Client: How does a binder grip a site that is part greasy helix and part exposed strand, with charged residues around the rim? My target is an acetolactate synthase sequence from Dethiosulfovibrio, possibly a single domain, and my binder is a nanobody.

Target: MYRRIGVLAQDEPGTMVRIASMVLRRGYDLVSFSAERGREDGLCWCRLEVAEGQERCDRMILQLRRLMETVEVVLFEGASDFERERRSA

Starting nanobody: DVQLVESGGGLVHPGGSLRLSCAASGRTSGIVFMGWFRQAPGKDREFVAAIIDNGDEIYYADSVQGRFTISRDNDKNSVYLQMNSLKPEDTAVYYCAALRLSSSGDYYRFRVYWGRGTQVTVSS

Predicted structure:
Amino acid sequence: MYRRIGVLAQDEPGTMVRIASMVLRRGYDLVSFSAERGREDGLCWCRLEVAEGQERCDRMILQLRRLMETVEVVLFEGASDFERERRSA
Amino acid sequence: DVQLVESGGGLVHPGGSLRLSCAASGRTSGIVFMGWFRQAPGKDREFVAAIIDNGDEIYYADSVQGRFTISRDNDKNSVYLQMNSLKPEDTAVYYCAALRLSSSGDYYRFRVYWGRGTQVTVSS
Repeated sequence: MYRRIGVLAQDEPGTMVRIASMVLRRGYDLVSFSAERGREDGLCWCRLEVAEGQERCDRMILQLRRLMETVEVVLFEGASDFERERRSA
Repeated sequence: DVQLVESGGGLVHPGGSLRLSCAASGRTSGIVFMGWFRQAPGKDREFVAAIIDNGDEIYYADSVQGRFTISRDNDKNSVYLQMNSLKPEDTAVYYCAALRLSSSGDYYRFRVYWGRGTQVTVSS
């Protein structure tokens, strides 16, 4: 079973590298990571998929929220949430 | 489309040293993380060491800090792990991992690539 997590962060490759690297270094089973650019506010939603149980996923969410670069971290239930953020302005 | 090949594993007595190598081939442009993980029987895979952002950031697990040193070739396609003061607890299969960033249109994607692993055994 895996879970989908959204991380709202700066639309910068360096920020995305830090997020992906942190998840990997902390031993989470990162299945996929993607981000869609195009927001006018300089932010983007990063979509993370992890093969982790609830307890470890909750821990990962807390760690992500502590990063200075993250604005919001949420658990998503569907891919359409990322699609809606694609064109926000 | 990235292949990672580990070498340098073996059997060593406690207190000994080994040097692991990992070579990346294929589509290596865009690799932003190269590092080492290990897995002992019956345990979860755990992080050991990594170089991130073209060598600007180096990280170690607490359990290996001061004993292991990660380094990278000038061409950035190979990473090395010098393991000193080895302990029985370091016994594991050691895996090389890489994180590759690619982009297409408005999308950035990261993919994780794993090697097949190399066995390290620390035993009397």

Consultant: It has to cover nonpolar side chains while satisfying backbone hydrogen bonds. In the starting model, CDR3 pairs with the target's backbone at F33, A35 and R37, while side chains from all three CDRs and the framework cover the helical stretch from P13 to R25. Every structure and binding effect here is computed, not measured. Numbering is sequential along each chain, with no antibody scheme, and each variant is compared with the reference, the best design so far.

Client: The binder's F33, in CDR1, rests on target S21 and L24, and its D106, in CDR3, shares a backbone hydrogen bond with target R37. Is binding enhanced by F33R/D106Q?

Consultant: No, predicted binding is greatly diminished. The model finds no reliable arrangement of the complex, so there are no new contacts to read. Putting a charge against the target's nonpolar L24 is a plausible cause, but the two mutations are not separated.

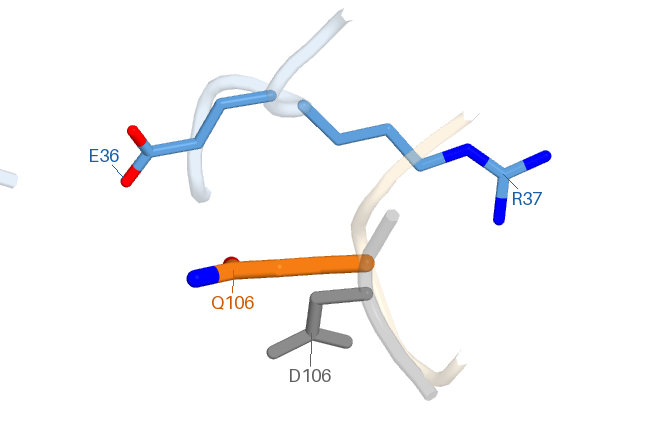
D106Q near target E36 and R37, with the old side chain in gray, the new one in orange and target residues in blue. Only one of the repeated predictions is pictured each time, with dashes for its possible hydrogen bonds; the description keeps to bonds found in a majority of the models.

Client: F110 in CDR3 lies against target M16, V17, A20 and F33, and bonds to the backbone of that F33. Should F110M go into the affinity-maturation round?

Consultant: Yes; it is predicted to boost binding, and it becomes the reference. Methionine keeps all those contacts, and binder V112 now reaches target L30. A flexible nonpolar chain may fit this patch more comfortably than a rigid ring.

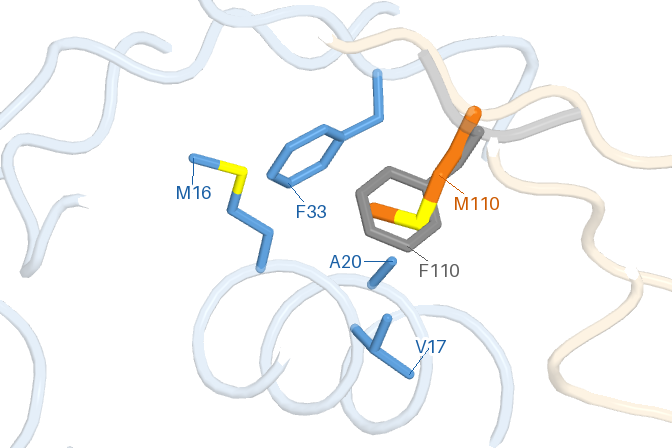
F110M among target M16, V17, A20 and F33.

Client: I52 in CDR2 only grazes target V17, S21 and R25. Is binding worse or better with I52L?

Consultant: Neither; the prediction is about the same, so isoleucine stays. Leucine settles against target S21, but rearranging a similar nonpolar side chain apparently adds little.

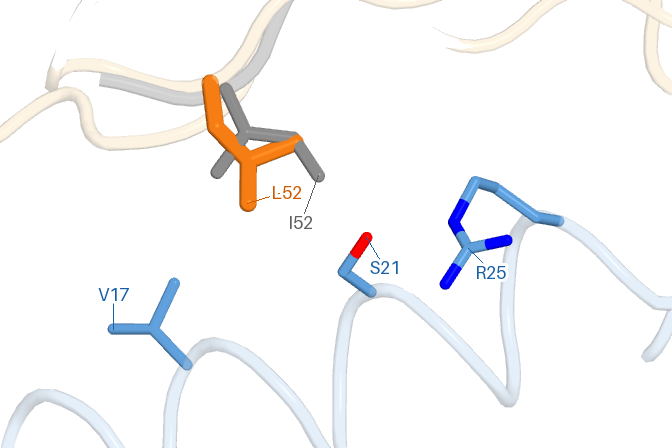
I52L beside target V17, S21 and R25.

Client: Y59 in CDR2 leans on target R25. Does Y59W enhance binding?

Consultant: No, modelled binding is essentially unaltered. Tryptophan leans on the same arginine, and its larger ring seems to find nothing more to hold.

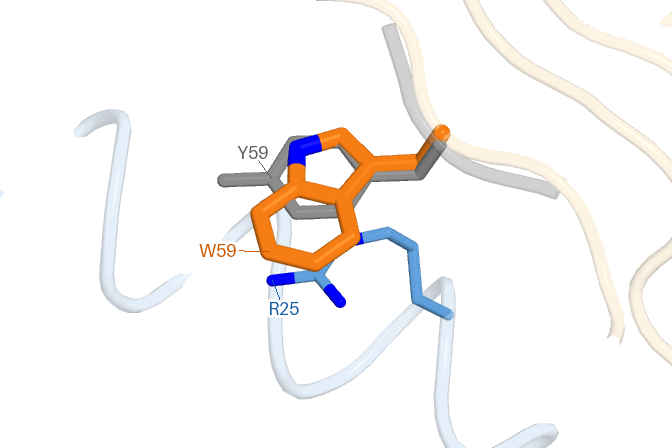
Y59W beside target R25.

Client: In the reference, binder F33 touches target S21, L24 and R25, and binder Y59 also meets R25. Should F33Y/Y59R go forward?

Consultant: No; it is expected to undermine binding. Tyrosine keeps S21 and L24 but loses R25, while the new arginine lies against R25, bringing like charges together. Repulsion could explain the loss, though the added hydroxyl at binder position 33 may also cost something.

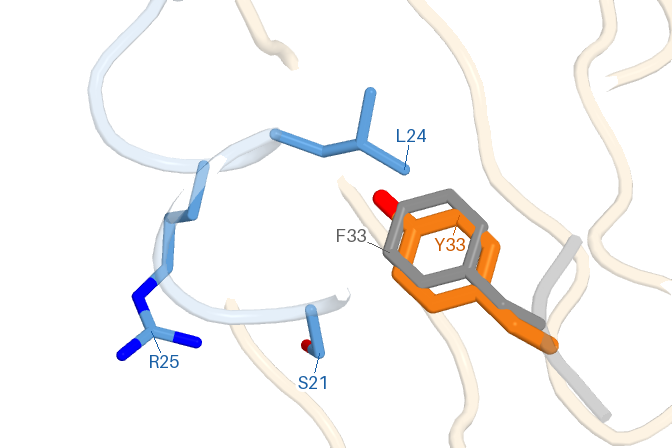
F33Y with target S21, L24 and R25.

Client: Y107 in CDR3 contacts S34 and E36 on the target strand. Is binding worse or better with Y107F?

Consultant: Neither, by prediction. Phenylalanine stays on E36 and lets go of S34, which suggests that the hydroxyl contributes little. The reference keeps tyrosine.

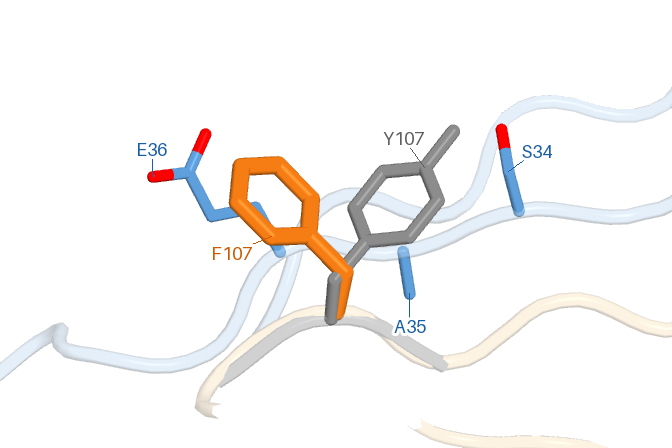
Y107F along target S34, A35 and E36.

Client: Binder D106 sits against target R37 as well as bonding to its backbone. Is binding enhanced by D106F?

Consultant: No, it is computed to be essentially unaltered. Phenylalanine keeps both interactions. A bond between backbones needs no particular side chain, which probably explains why such a different residue is tolerated.

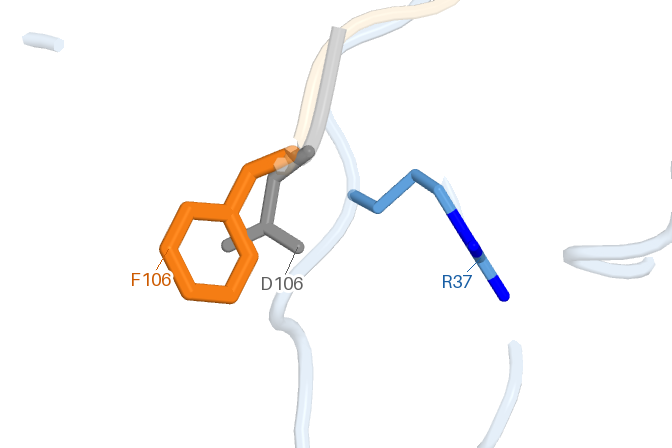
D106F next to target R37.

Client: Y108 in CDR3 covers target P13, M16 and R37, with a hydrogen bond to R37 and a backbone bond to A35. Binder I52 just brushes the helix. Should I52T/Y108S go into the maturation round?

Consultant: No; it is predicted to undermine binding severely. Serine retains M16 and the A35 bond but loses P13 and R37, and threonine makes no lasting contact. Lost nonpolar coverage is a likely cause, although the blame cannot be divided between the mutations.

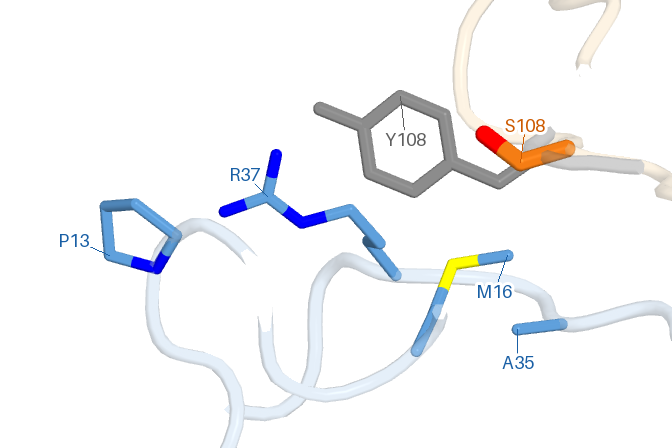
Y108S with target P13, M16, A35 and R37.

Client: Binder M110 fills the patch formed by target M16, V17, A20 and F33. Is binding worse or better with M110S?

Consultant: Worse, in the prediction. Serine keeps the contact and backbone bond with target F33 but no longer reaches the helix. Binder L99 and L101 pick up target F33, and binder V112 picks up V31, while L99 leaves target L24 and binder D106 stops resting on R37. These shifts apparently cannot replace a nonpolar side chain spanning helix and strand.

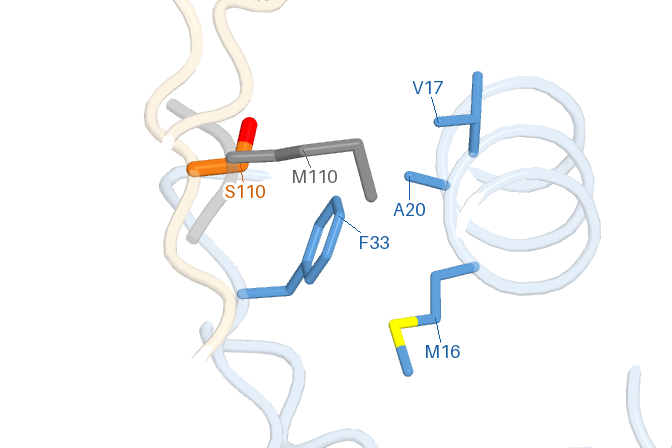
M110S among target M16, V17, A20 and F33.

Client: Binder Y59 lies against the positively charged target R25. Is binding enhanced by Y59D?

Consultant: No, predicted binding hardly moves. Aspartate stays against R25 and forms a salt bridge, and binder Y60 gains a backbone hydrogen bond to that arginine. The cost of stripping water from the charges and giving up the ring may cancel the benefit.

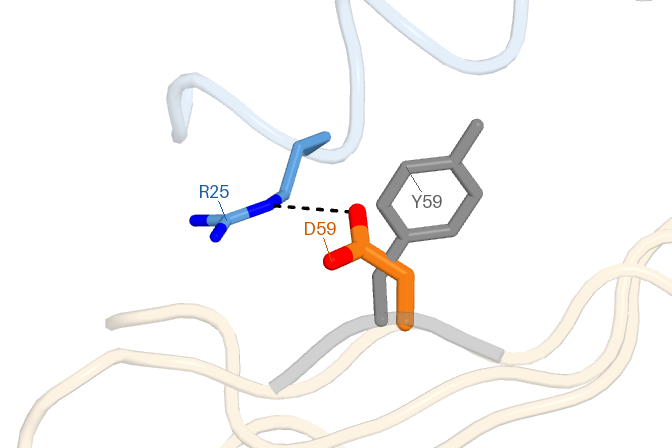
Y59D beside target R25.

Client: Back at binder D106, which touches target R37 and pairs with its backbone, should D106Y be taken forward?

Consultant: It is optional; computed binding seems unaffected, and the reference stays as it is. Tyrosine keeps the backbone bond without resting on R37, so that extra contact appears dispensable.

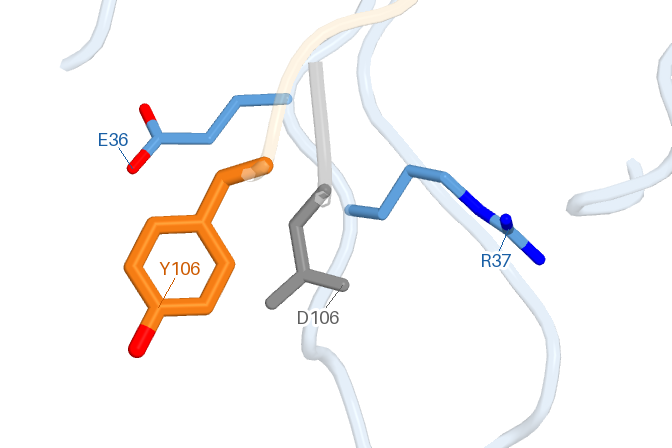
D106Y near target E36 and R37.

Client: Is binding worse or better with Y59S, which replaces the binder ring lying on target R25?

Consultant: Neither; it is modelled as about unchanged. Serine hydrogen-bonds to R25 instead. Aromatic, acidic and small polar residues all seem to be comparable partners for this arginine.

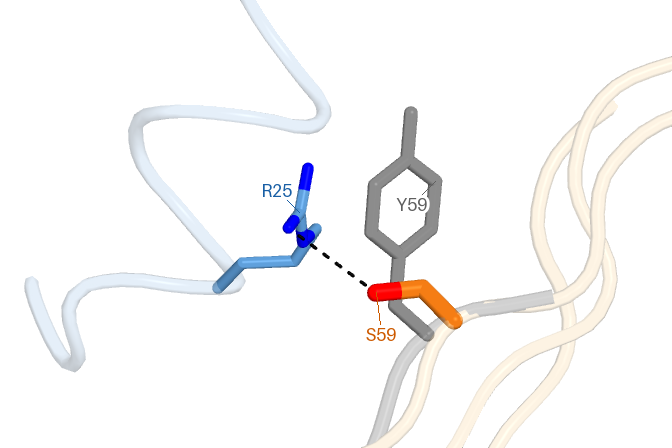
Y59S beside target R25.

Client: Does D106L enhance binding, with leucine replacing the binder aspartate that meets target R37?

Consultant: No, expected binding is essentially unaltered. Leucine keeps both the contact and the backbone bond. Nonpolar bulk here, whether aromatic or aliphatic, appears to earn nothing.

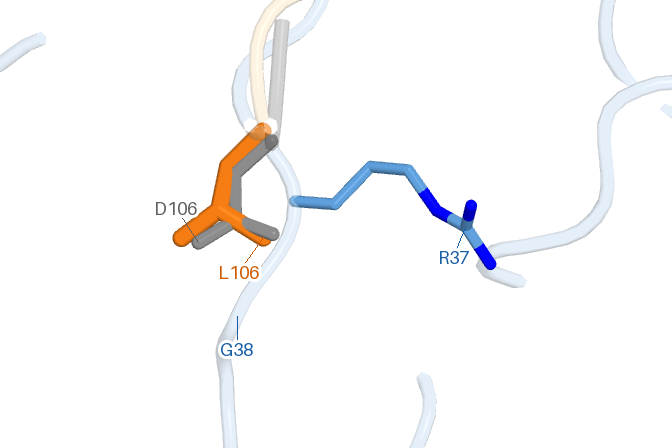
D106L near target R37 and G38.

Client: Binder Y108 spans target P13, M16 and R37, and hydrogen-bonds to R37 and the A35 backbone. Should Y108I go into the maturation round?

Consultant: Yes; it boosts predicted binding and joins F110M in the reference. Isoleucine covers the same residues and keeps the A35 bond, giving up the hydrogen bond to R37. Binder Y107 gains target A35, while binder L99 loses L24. A compact nonpolar fit seems to be worth more here than that hydrogen bond.

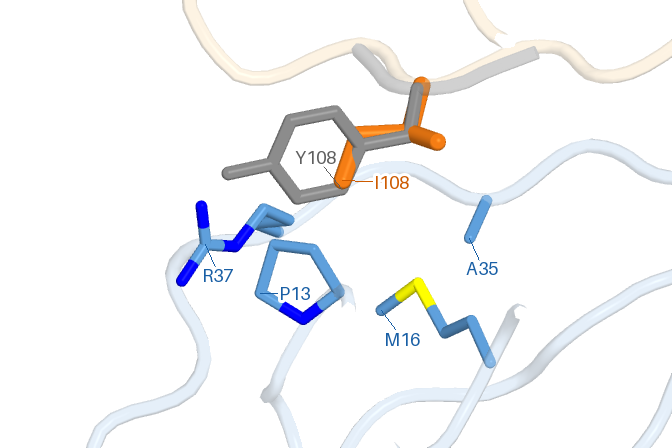
Y108I with target P13, M16, A35 and R37.

Client: Binder M110 reaches from target F33 across to M16, V17 and A20. Is binding worse or better with M110V?

Consultant: Worse, as modelled. Valine holds only target F33, backbone bond included. Binder L99 gains target A20, S21 and L24, but the salt bridge from framework R45 to target D29 disappears, as do the contacts of binder Y107 with A35 and I108 with P13. Taken with serine, this suggests that position 110 needs reach as well as nonpolar character.

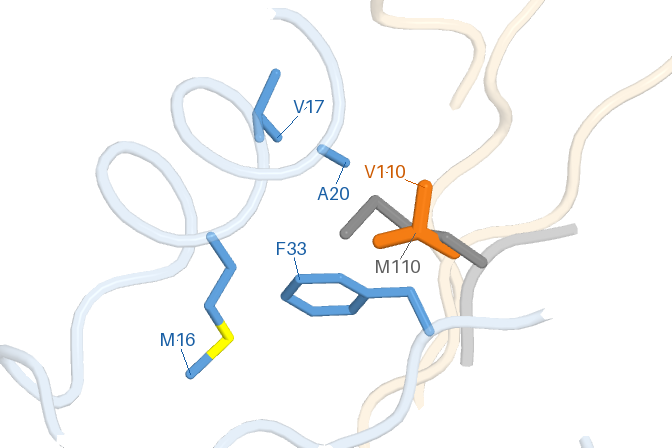
M110V among target M16, V17, A20 and F33.

Client: The binder's own F33 sits on target S21 and L24. Is binding enhanced by F33I?

Consultant: No, it is predicted to be diminished. Isoleucine touches target V17 and S21 but misses L24. Binder R45 loses its bridge to D29, Y107 loses A35, and M110 loses A20. The phenyl ring may help seat the whole nanobody on the helix.

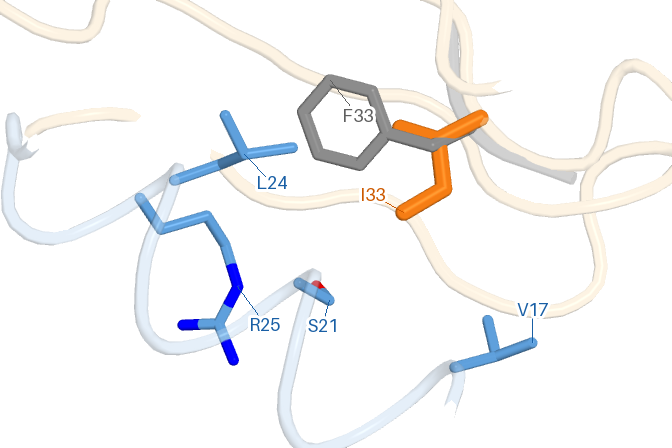
F33I with target V17, S21, L24 and R25.

Client: Binder I108 touches target P13, M16 and R37 and pairs with the A35 backbone. Should I108V go forward?

Consultant: It is optional; predicted binding is about the same, so isoleucine stays. Valine keeps everything except P13, and binder Y107 slips off target A35. A smaller branched side chain apparently covers enough of this patch.

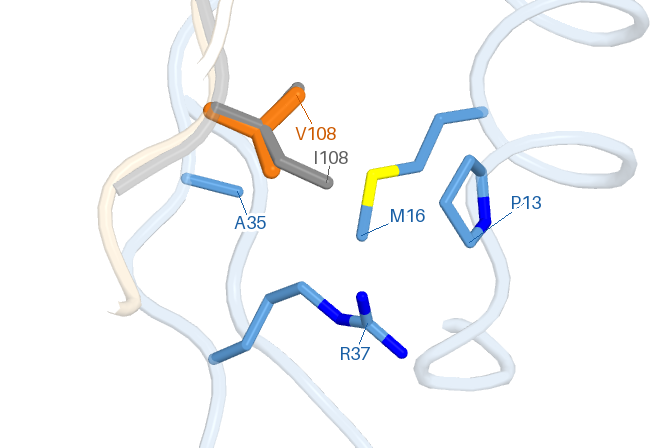
I108V with target P13, M16, A35 and R37.

Client: In CDR3, D106 still rests on target R37 and bonds to its backbone, while R109 only skims target F33 and S34. Is binding worse or better with D106K/R109L?

Consultant: Better, by prediction, and both mutations enter the reference. Lysine keeps the R37 interactions and reaches target E36, forming a salt bridge. Leucine makes only glancing contact with target S32, F33 and S34, and binder Y107 loses S34 and A35. The new charge pair is an attractive explanation, but neither mutation appears alone, so the credit belongs to the pair.

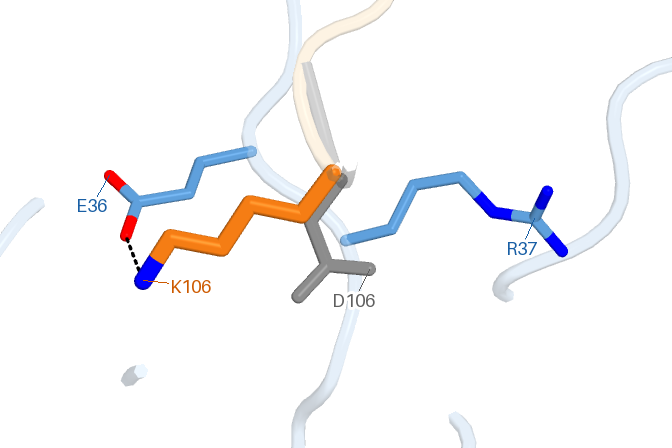
D106K near target E36 and R37.

Client: Binder I52 now rests on target S21, and binder I108 still covers P13, M16 and R37. Is binding enhanced by I52D/I108Y?

Consultant: No, computed binding is greatly diminished. Aspartate has no stable contact with the target. Tyrosine keeps the packing and the A35 backbone bond and restores the hydrogen bond to R37, while binder L99 gains target A20. Reversing an earlier improvement probably costs something, and an unpaired charge near the helix may add to it, but their shares are unresolved.

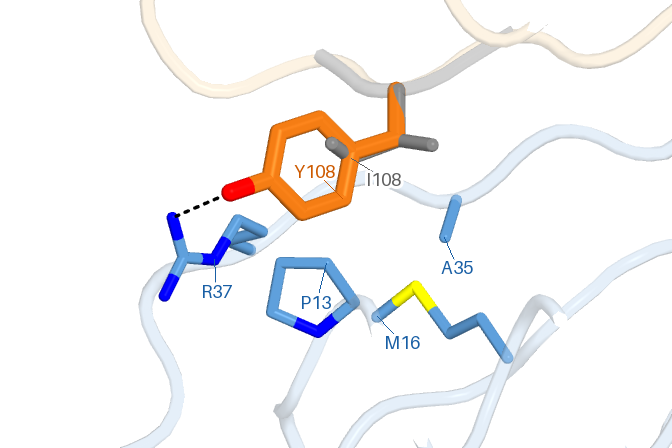
I108Y with target P13, M16, A35 and R37.

Client: Which design comes out best overall?

Consultant: The one carrying D106K/Y108I/R109L/F110M. It is predicted to bind far better than the starting nanobody, and its interface is modelled with confidence.

Final nanobody: DVQLVESGGGLVHPGGSLRLSCAASGRTSGIVFMGWFRQAPGKDREFVAAIIDNGDEIYYADSVQGRFTISRDNDKNSVYLQMNSLKPEDTAVYYCAALRLSSSGKYILMRVYWGRGTQVTVSS

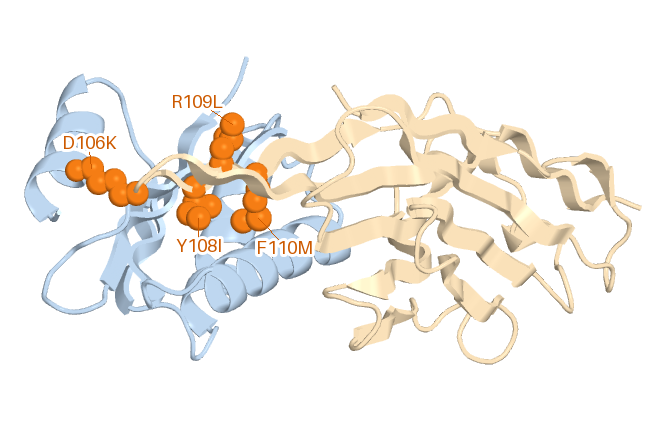
The whole final complex, with the target in pale blue, the binder in pale orange and the side chains that differ from the start as orange spheres.

Client: So what does this target want from a binder?

Consultant: The predictions favor a CDR3 that pairs with the target's backbone, with binder positions 106, 108, 110 and 112 bonding to R37, A35, F33 and V31 respectively, while nonpolar side chains reach over to the helix. Binder position 110 favors length, with methionine ahead of phenylalanine, valine and serine. Position 108 favors a compact branched residue, isoleucine or valine.

On the helix, the favored design keeps binder F33 against target S21 and L24, with isoleucine or leucine at position 52, supported by framework F37 on L24 and F47 on R25. At the rim, binder R45 pairs with target D29 and binder K106 with E36, although the lysine's predicted benefit is seen only together with L109. Positions 59 and 106 tolerate varied chemistry, and 107 accepts tyrosine or phenylalanine.

The predictions argue against shortening binder residue 110 or trading the ring at 33 for isoleucine. Less certainly, because the evidence comes from paired mutations, they disfavor arginine or tyrosine at 33, polar residues at 52, serine at 108 and a positive charge facing target R25. An added hydrogen bond or salt bridge does not by itself ensure better predicted binding, so preserve the nonpolar fit first.